A surface that mixes exposed hydrocarbon with charges of both signs poses a double problem: a binder must cover the greasy parts while giving partners to the polar groups it takes out of water. This site on a bacterial GIY-YIG domain-containing protein was such a surface, with leucines, prolines and a phenylalanine lying among arginines, a lysine and a glutamate.

Target sequence: MCYVYVLQSEKDRGLYIGFTANLRRRLAEHQQGVSISTKSRRPWRLIYYEAYLEKLDAEGREKFLKSGAGRTFLKKQLRNHFELFPLTPRDLT

Starting nanobody (VHH): EVQLVESGGGLVQAGESLRLSCAASGSTFGIETMGWYRQPPGKQREGVAAITSLGREYYAESVKGRFAISKANAKNTVYLQMNSLRPEDTAVYYCKVRKMIDSYWGQGTQVTVSS

The two are predicted to dock like this:
């Protein structure tokens, strides 16, 4: 299984999108500050993930979710979550 | 592996207050978020308030200024102080706890606000 996942930062309310073969281990790494790209924006919360059998499908989905169209998809899909835990103003524009 | 016990619900008149409690037990290490959701009669469950492990508070717009969430870390307990209650606050209130990718729910406590 290959996972594409979305984290929301408590510090800035913004998103991080990543890819992993081991979701629980990778989430622990982000929380522990092992990842340079996410260390400064801790704590993180997992808000969305997808599981794929094929790595290429997961990689393609990760690319989509990082795009403007992917952001629009996430806002619609997770609208109930964002009512309680709003995105930053920058992520809304 | 996390058990949640809610208390404090009941019947009150509009304008009155209630305090809900939710005690977490079991495998409580690594709890990231504790919070409250509610399901009004005939409606979908909606988020009310949440508090993170670092104490950051989140509120639904409909309850801002009226409800206050807090926690007692030593007791693994979250509280919801509900002031200036309205009939539209009538719902079953559920405690929810997040631990990594896992979510745990309480059984719910009824809050009824009569006019």
């Amino acid at each position: 299984m290959c996972y594409v996942y979305v984290l929301q930062s408590e510090k800035d309310r913004g998103l991080y999108i990543g890819f992993t073969a081991n979701l629980r281990r990778r989430l622990a790494e982000h929380q522990q500050g092992v990842s340079i790209s996410t260390k400064s924006r801790r704590p993180w919360r997992l808000i969305y993930y997808e599981a794929y059998l094929e790595k290429l499908d997961a990689e393609g989905r990760e690319k989509f979710l990082k795009s403007g169209a992917g952001r629009t998809f996430l806002k619609k899909q997770l609208r109930n979550h964002f009512e309680l835990f709003p995105l930053t103003p920058r992520d809304l524009t | 592996e996390v058990q949640l016990v809610e208390s404090g619900g009941g019947l009150v008149q509009a304008g009155e207050s209630l305090r809900l409690s939710c005690a977490a037990s079991g495998s409580t290490f690594g709890i990231e978020t504790m919070g409250w959701y509610r399901q009004p009669p005939g409606k979908q469950r909606e988020g009310v308030a949440a508090i993170t492990s670092l104490g950051r508070e989140y509120y639904a717009e409909s309850v801002k200024g009226r409800f206050a969430i807090s926690k007692a870390n030593a007791k693994n307990t979250v509280y919801l102080q509900m002031n200036s209650l309205r009939p539209e606050d009538t719902a079953v209130y559920y405690c929810k706890v997040r631990k990594m990718i896992d979510s745990y729910w309480g059984q719910g406590t009824q809050v009824t606000v009569s006019s």

All structures and effects on binding described here were computed, not measured. Residues are numbered sequentially along each chain, not by an antibody scheme.

In the starting model, the binder's CDR2 loop held target E10 through T52 and R56, met target P43 through L54, and covered target F85 with A50 and Y58. In CDR1, E32 hydrogen-bonded to target Q31, while CDR3 lay against target L23, R24 and L46. Each design made swaps in the best nanobody so far, called the baseline, and was compared with it.

## Design 1: Y58K+Y59G

The CDR2 swaps Y58K+Y59G were predicted to diminish binding. Y58 had rested against target F85, and Y59 had only grazed target L84. The variant could not be placed reliably on the target. Losing an aromatic contact was one plausible cause, and a backbone loosened by glycine was another.

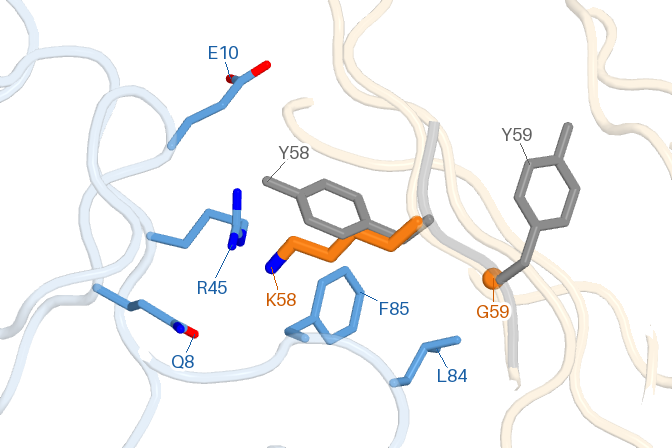
Y58K+Y59G is overlaid on the baseline pose near target E10, L84 and F85, with old side chains gray, new ones orange and target residues blue. In every panel, a dashed line is a polar contact in that particular model; a bond that most other predictions lack is treated as absent in the text.

## Design 2: E32M+T33V

In CDR1, E32M+T33V was predicted to be neutral and was not kept. V33 gained packing against target F85, and binder I101 reached target L27. However, M32 gave up the hydrogen bond to target Q31, and CDR3 lost contacts with target R24 and L46, including a salt bridge from binder D102 to that arginine. Gains and losses apparently cancelled.

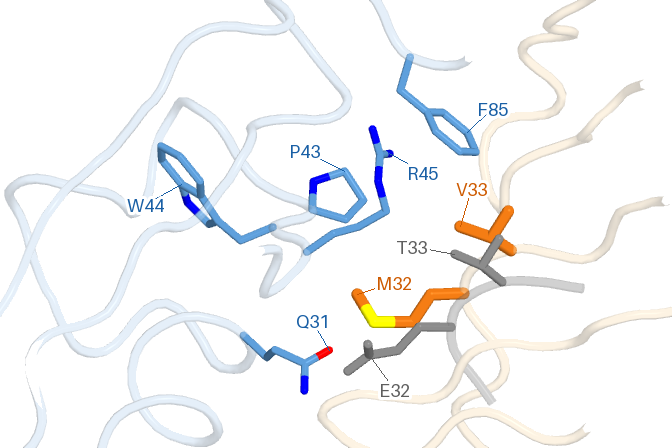
E32M+T33V is shown with target Q31, P43, W44, R45 and F85.

## Design 3: A50P

The single swap A50P was predicted to be harmful. The small alanine at the start of CDR2 had touched target F85, and no dependable binding mode emerged with proline. Proline restricts the backbone and lacks an amide hydrogen, so it may have distorted the strand leading into the loop.

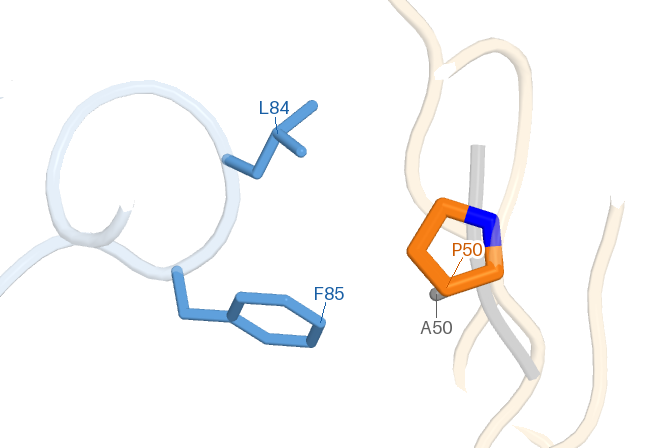
A50P is shown beside target L84 and F85.

## Design 4: L54A+Y58V

L54A+Y58V was predicted to be deleterious. Both swaps shortened CDR2 side chains, which had reached target P43 and F85 respectively. The resulting complex was too uncertain to read, but the smaller residues probably covered less of those nonpolar rings.

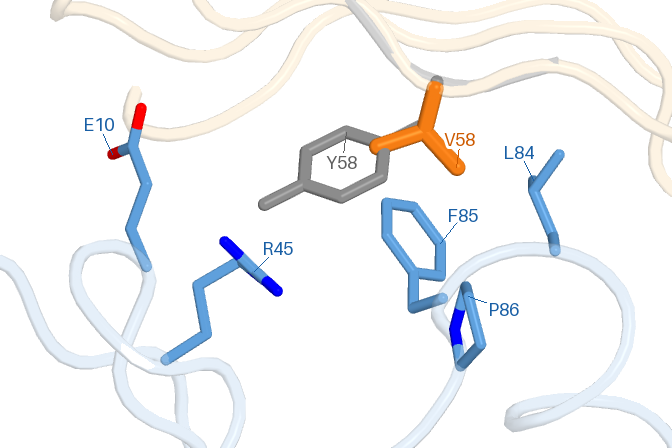
Y58V is superimposed on the baseline pose near target L84, F85 and P86.

## Design 5: T52P+Y59W

Combining T52P+Y59W was predicted to be damaging. T52 had both packed against target E10 and hydrogen-bonded to it, whereas Y59 lay at the margin by target L84. No trustworthy pose was found. Proline has no hydroxyl to offer a carboxylate, which suggested one cause, although the tryptophan could also have contributed.

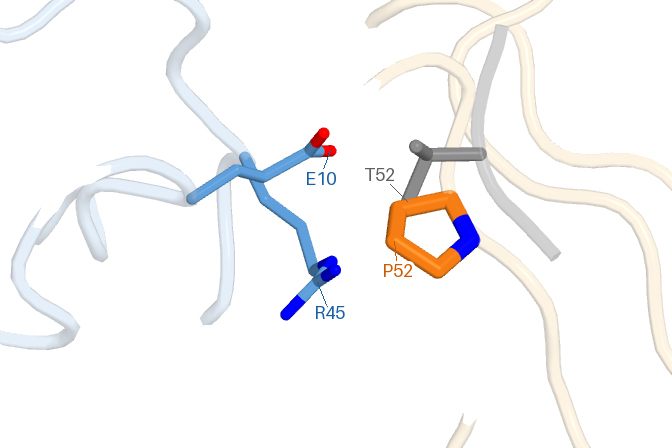
T52P is shown with target E10 and R45.

## Design 6: T52R+R56E

T52R+R56E was predicted to diminish binding. Both original residues had engaged target E10, with R56 supplying a salt bridge and a hydrogen bond to its backbone. The variant had no well-defined placement. Glutamate may have repelled target E10, and arginine may have been too long for the threonine's space.

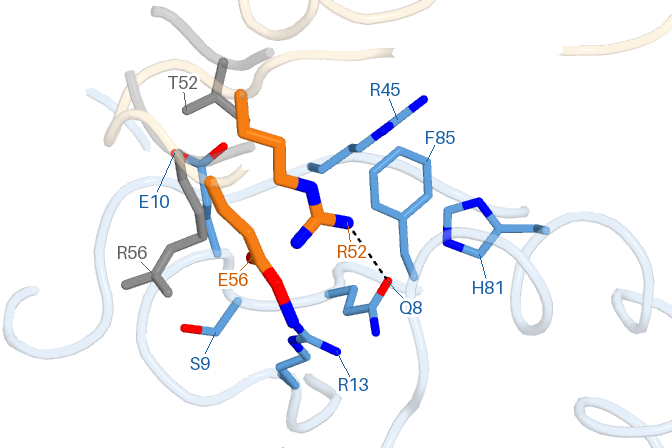
T52R+R56E is shown among target E10, R13, R45 and F85.

## Design 7: E32Q+I101F

E32Q+I101F was predicted to boost binding and became the baseline. In CDR3, I101 had contacted target L23, R24 and L46, and F101 now lay against target R24, L27 and L46. Q32 only brushed the target, losing the hydrogen bond to target Q31, and binder M100 and D102 lost their contacts with target R24.

A broad ring suits a patch of leucines and an arginine's hydrocarbon stem, so better burial may have outweighed these losses. Neither swap was tested alone, however.

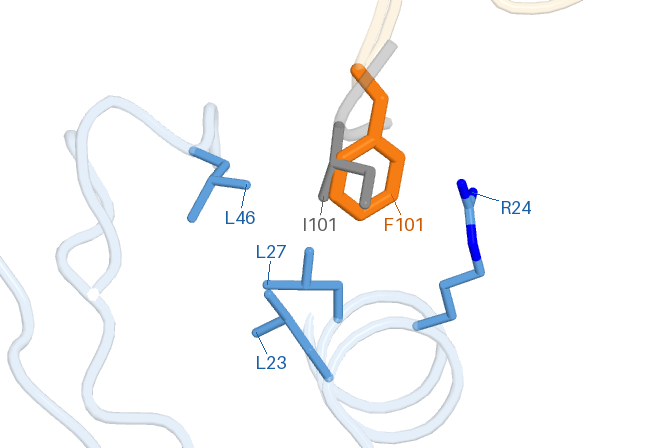
I101F is shown with target L23, R24, L27 and L46.

## Design 8: M100L

M100L in CDR3 was predicted to be harmless but brought no gain, so methionine stayed. Both side chains leaned on target L27, suggesting that either medium-sized hydrophobic residue could serve there.

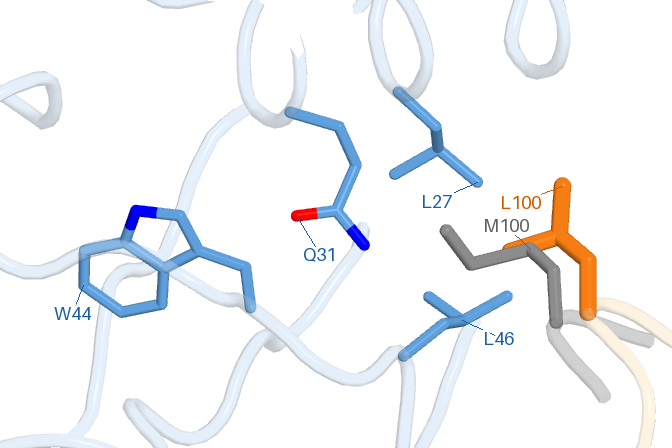
M100L is shown near target L27, Q31, W44 and L46.

## Design 9: T52Y+L54T

The pair T52Y+L54T was predicted to be severely damaging. The baseline had used these positions to hold target E10 and P43, and the variant gave no credible complex. Tyrosine keeps a hydroxyl but carries it much farther from the backbone, probably too far for the same hydrogen bond. Threonine also offered less nonpolar surface than leucine.

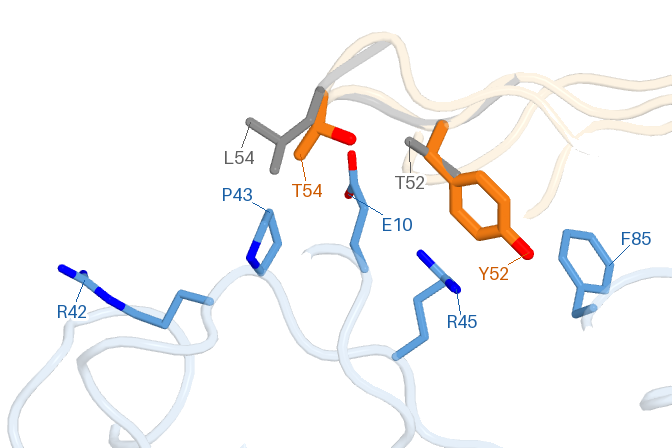
T52Y+L54T is overlaid on the baseline pose near target E10, P43 and R45.

## Design 10: S53M+L54F

S53M+L54F was predicted to diminish binding sharply. S53 had made no consistent contact, while L54 had sat against target P43. The added bulk may have crowded the CDR2 tip, but without a reliable pose this remained a guess.

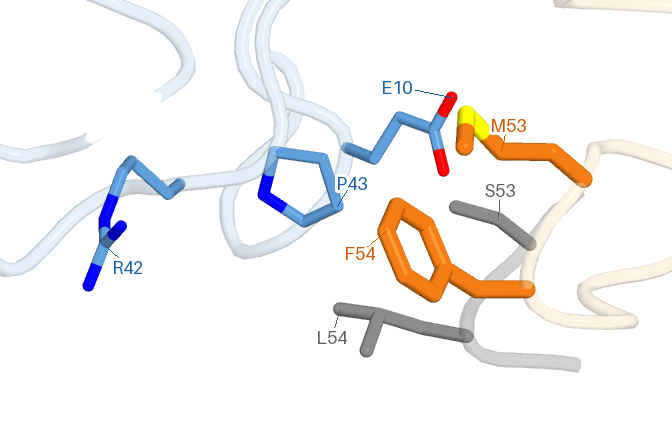
S53M+L54F is shown with target E10, R42 and P43.

## Design 11: S53Y+R56D

The swaps S53Y+R56D were predicted to be highly deleterious. R56 had donated a hydrogen bond to the backbone of target E10, despite lying near the positive target R13. An aspartate side chain cannot donate that bond and might repel the glutamate. The variant's placement was unresolved, and a large ring at the previously unengaged position 53 may have shared the blame.

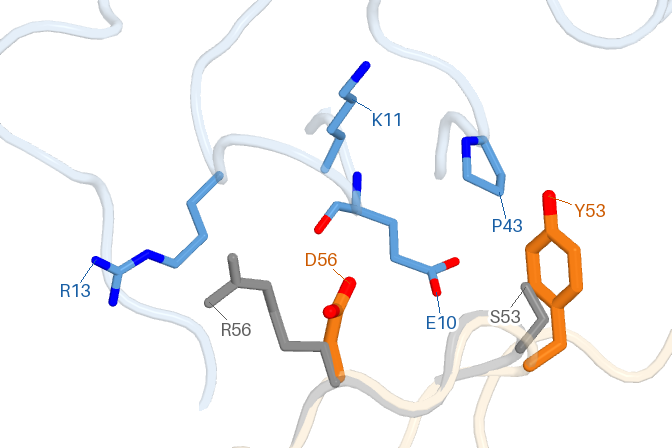
S53Y+R56D is superimposed on the baseline pose beside target E10, K11, R13 and P43.

## Design 12: T33W

T33W in CDR1 was predicted to be beneficial and was carried forward. Threonine had only skimmed target R45 and F85, whereas tryptophan packed against the phenylalanine. Because this swap was made alone, the gain belonged to it. Contact between the two aromatic side chains probably outweighed the loss of a hydrogen bond from binder R98 to the backbone of target L46.

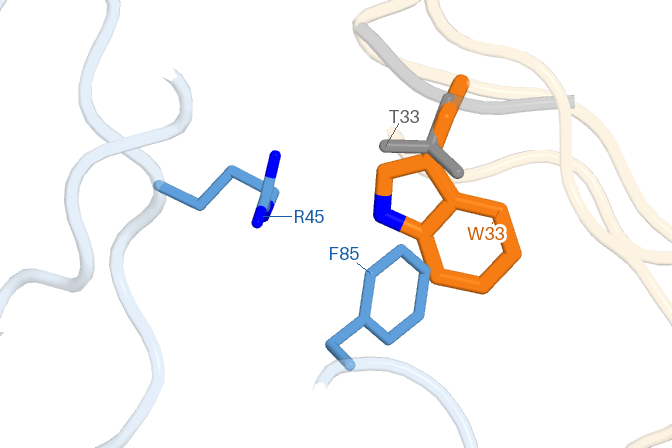
T33W is shown with target R45 and F85.

## Design 13: L54I+Y58F

L54I+Y58F was predicted to be harmful. I54 kept the contact with target P43 and added target E10, and F58 still covered target F85. Binder R56 stopped packing against target E10, hydrogen-bonded to the backbone of target K11 and approached the like charge of target R13. Binder F101 gained target Y49.

These contacts did not readily explain the decline, though the missing tyrosine hydroxyl was a possible cause.

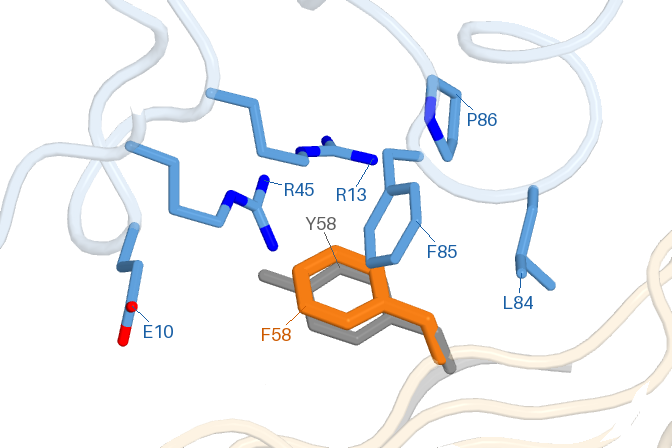
Y58F is shown among target E10, R13, L84, F85 and P86.

## Design 14: S53D+L54I

S53D+L54I was predicted to be advantageous, and both swaps entered the baseline. Where serine had lacked a steady partner, D53 formed a salt bridge with target R45. I54 again touched target E10 and P43, and binder R56 again lost its packing on target E10 and neared target R13. Binder Q32 settled against target R45, and binder Y58 gained a hydrogen bond to target E10.

Since L54I had also appeared in the poorer design 13, the new charge pair was the likelier source of the gain, although it was never isolated.

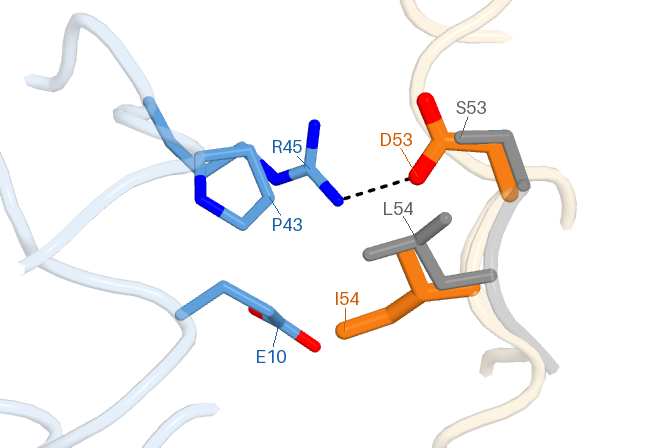
S53D+L54I is shown with target E10, P43 and R45.

## Design 15: R56K+Y59M

R56K+Y59M was predicted to be tolerated, with no clear change, and the baseline stood. Lysine preserved both the positive charge and the hydrogen bond to the backbone of target E10. M59, like the tyrosine, made only glancing contact with target L84. Conserving the chemistry seemed to be enough.

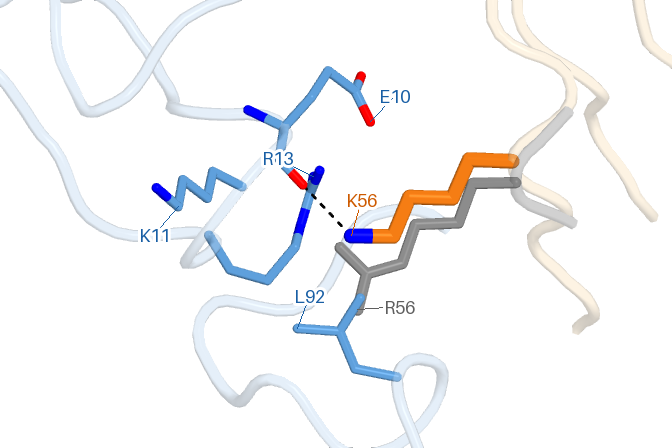
R56K is shown near target E10, K11 and R13.

## Design 16: T52R+F101Y

T52R+F101Y was predicted to diminish binding greatly. T52 had hydrogen-bonded to target E10, and F101 had nestled among target L23, R24, L27 and L46. No convincing pose remained. Arginine may have been too large despite its complementary charge, or the tyrosine hydroxyl may have been costly to bury among leucines.

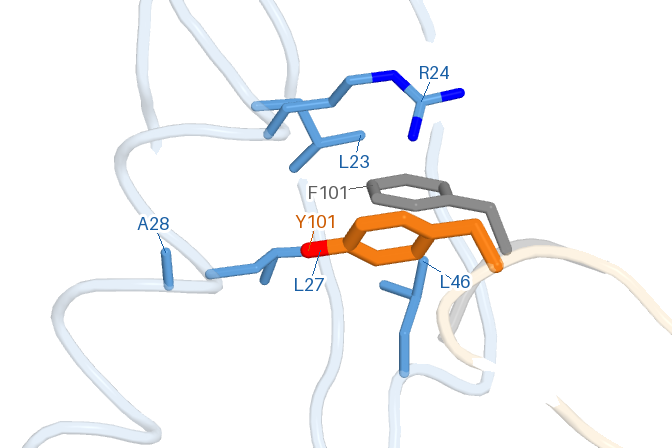
F101Y is overlaid on the baseline pose with target L23, R24, L27 and L46.

## The resulting nanobody

Design 14 was the best overall, carrying E32Q+T33W+S53D+L54I+I101F. It was predicted to bind far better than the starting nanobody, and its interface was modelled with moderate confidence.

Final sequence: EVQLVESGGGLVQAGESLRLSCAASGSTFGIQWMGWYRQPPGKQREGVAAITDIGREYYAESVKGRFAISKANAKNTVYLQMNSLRPEDTAVYYCKVRKMFDSYWGQGTQVTVSS

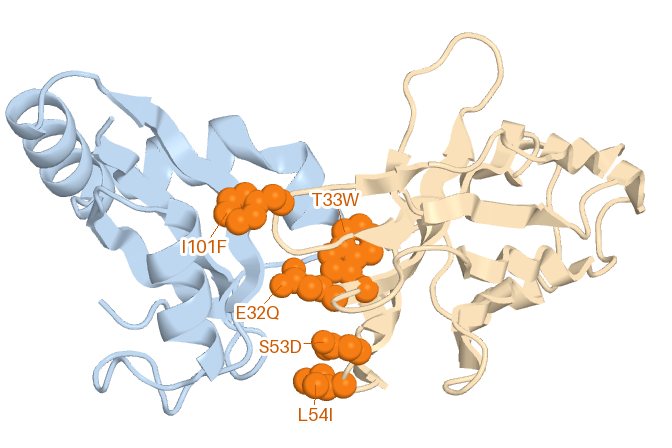
The whole final complex is shown with the target pale blue, the binder pale orange and the side chains that differ from the start as orange spheres.

The predictions favored aromatic cover for two nonpolar patches. Binder F101 lay on target L23, R24, L27 and L46, beside a position 100 that accepted methionine or leucine. Binder W33 and Y58 joined the small A50 around target F85, while framework Y37 met target L84.

For the charged groups, the predictions favored a closely fitted CDR2. This meant a small hydrogen-bonding threonine at 52 and a tyrosine at 58 for target E10, arginine or lysine at 56 for that glutamate's backbone, and aspartate at 53 for target R45. A branched hydrophobic residue at 54 covered target P43.

The changes to avoid, by these predictions, were proline at 50 or 52, bulky residues at 52 or 53, a small or aromatic residue at 54, an acid at 56, and replacement of Y58. Apart from A50P, each was tested alongside another swap, so their individual costs remained inferences.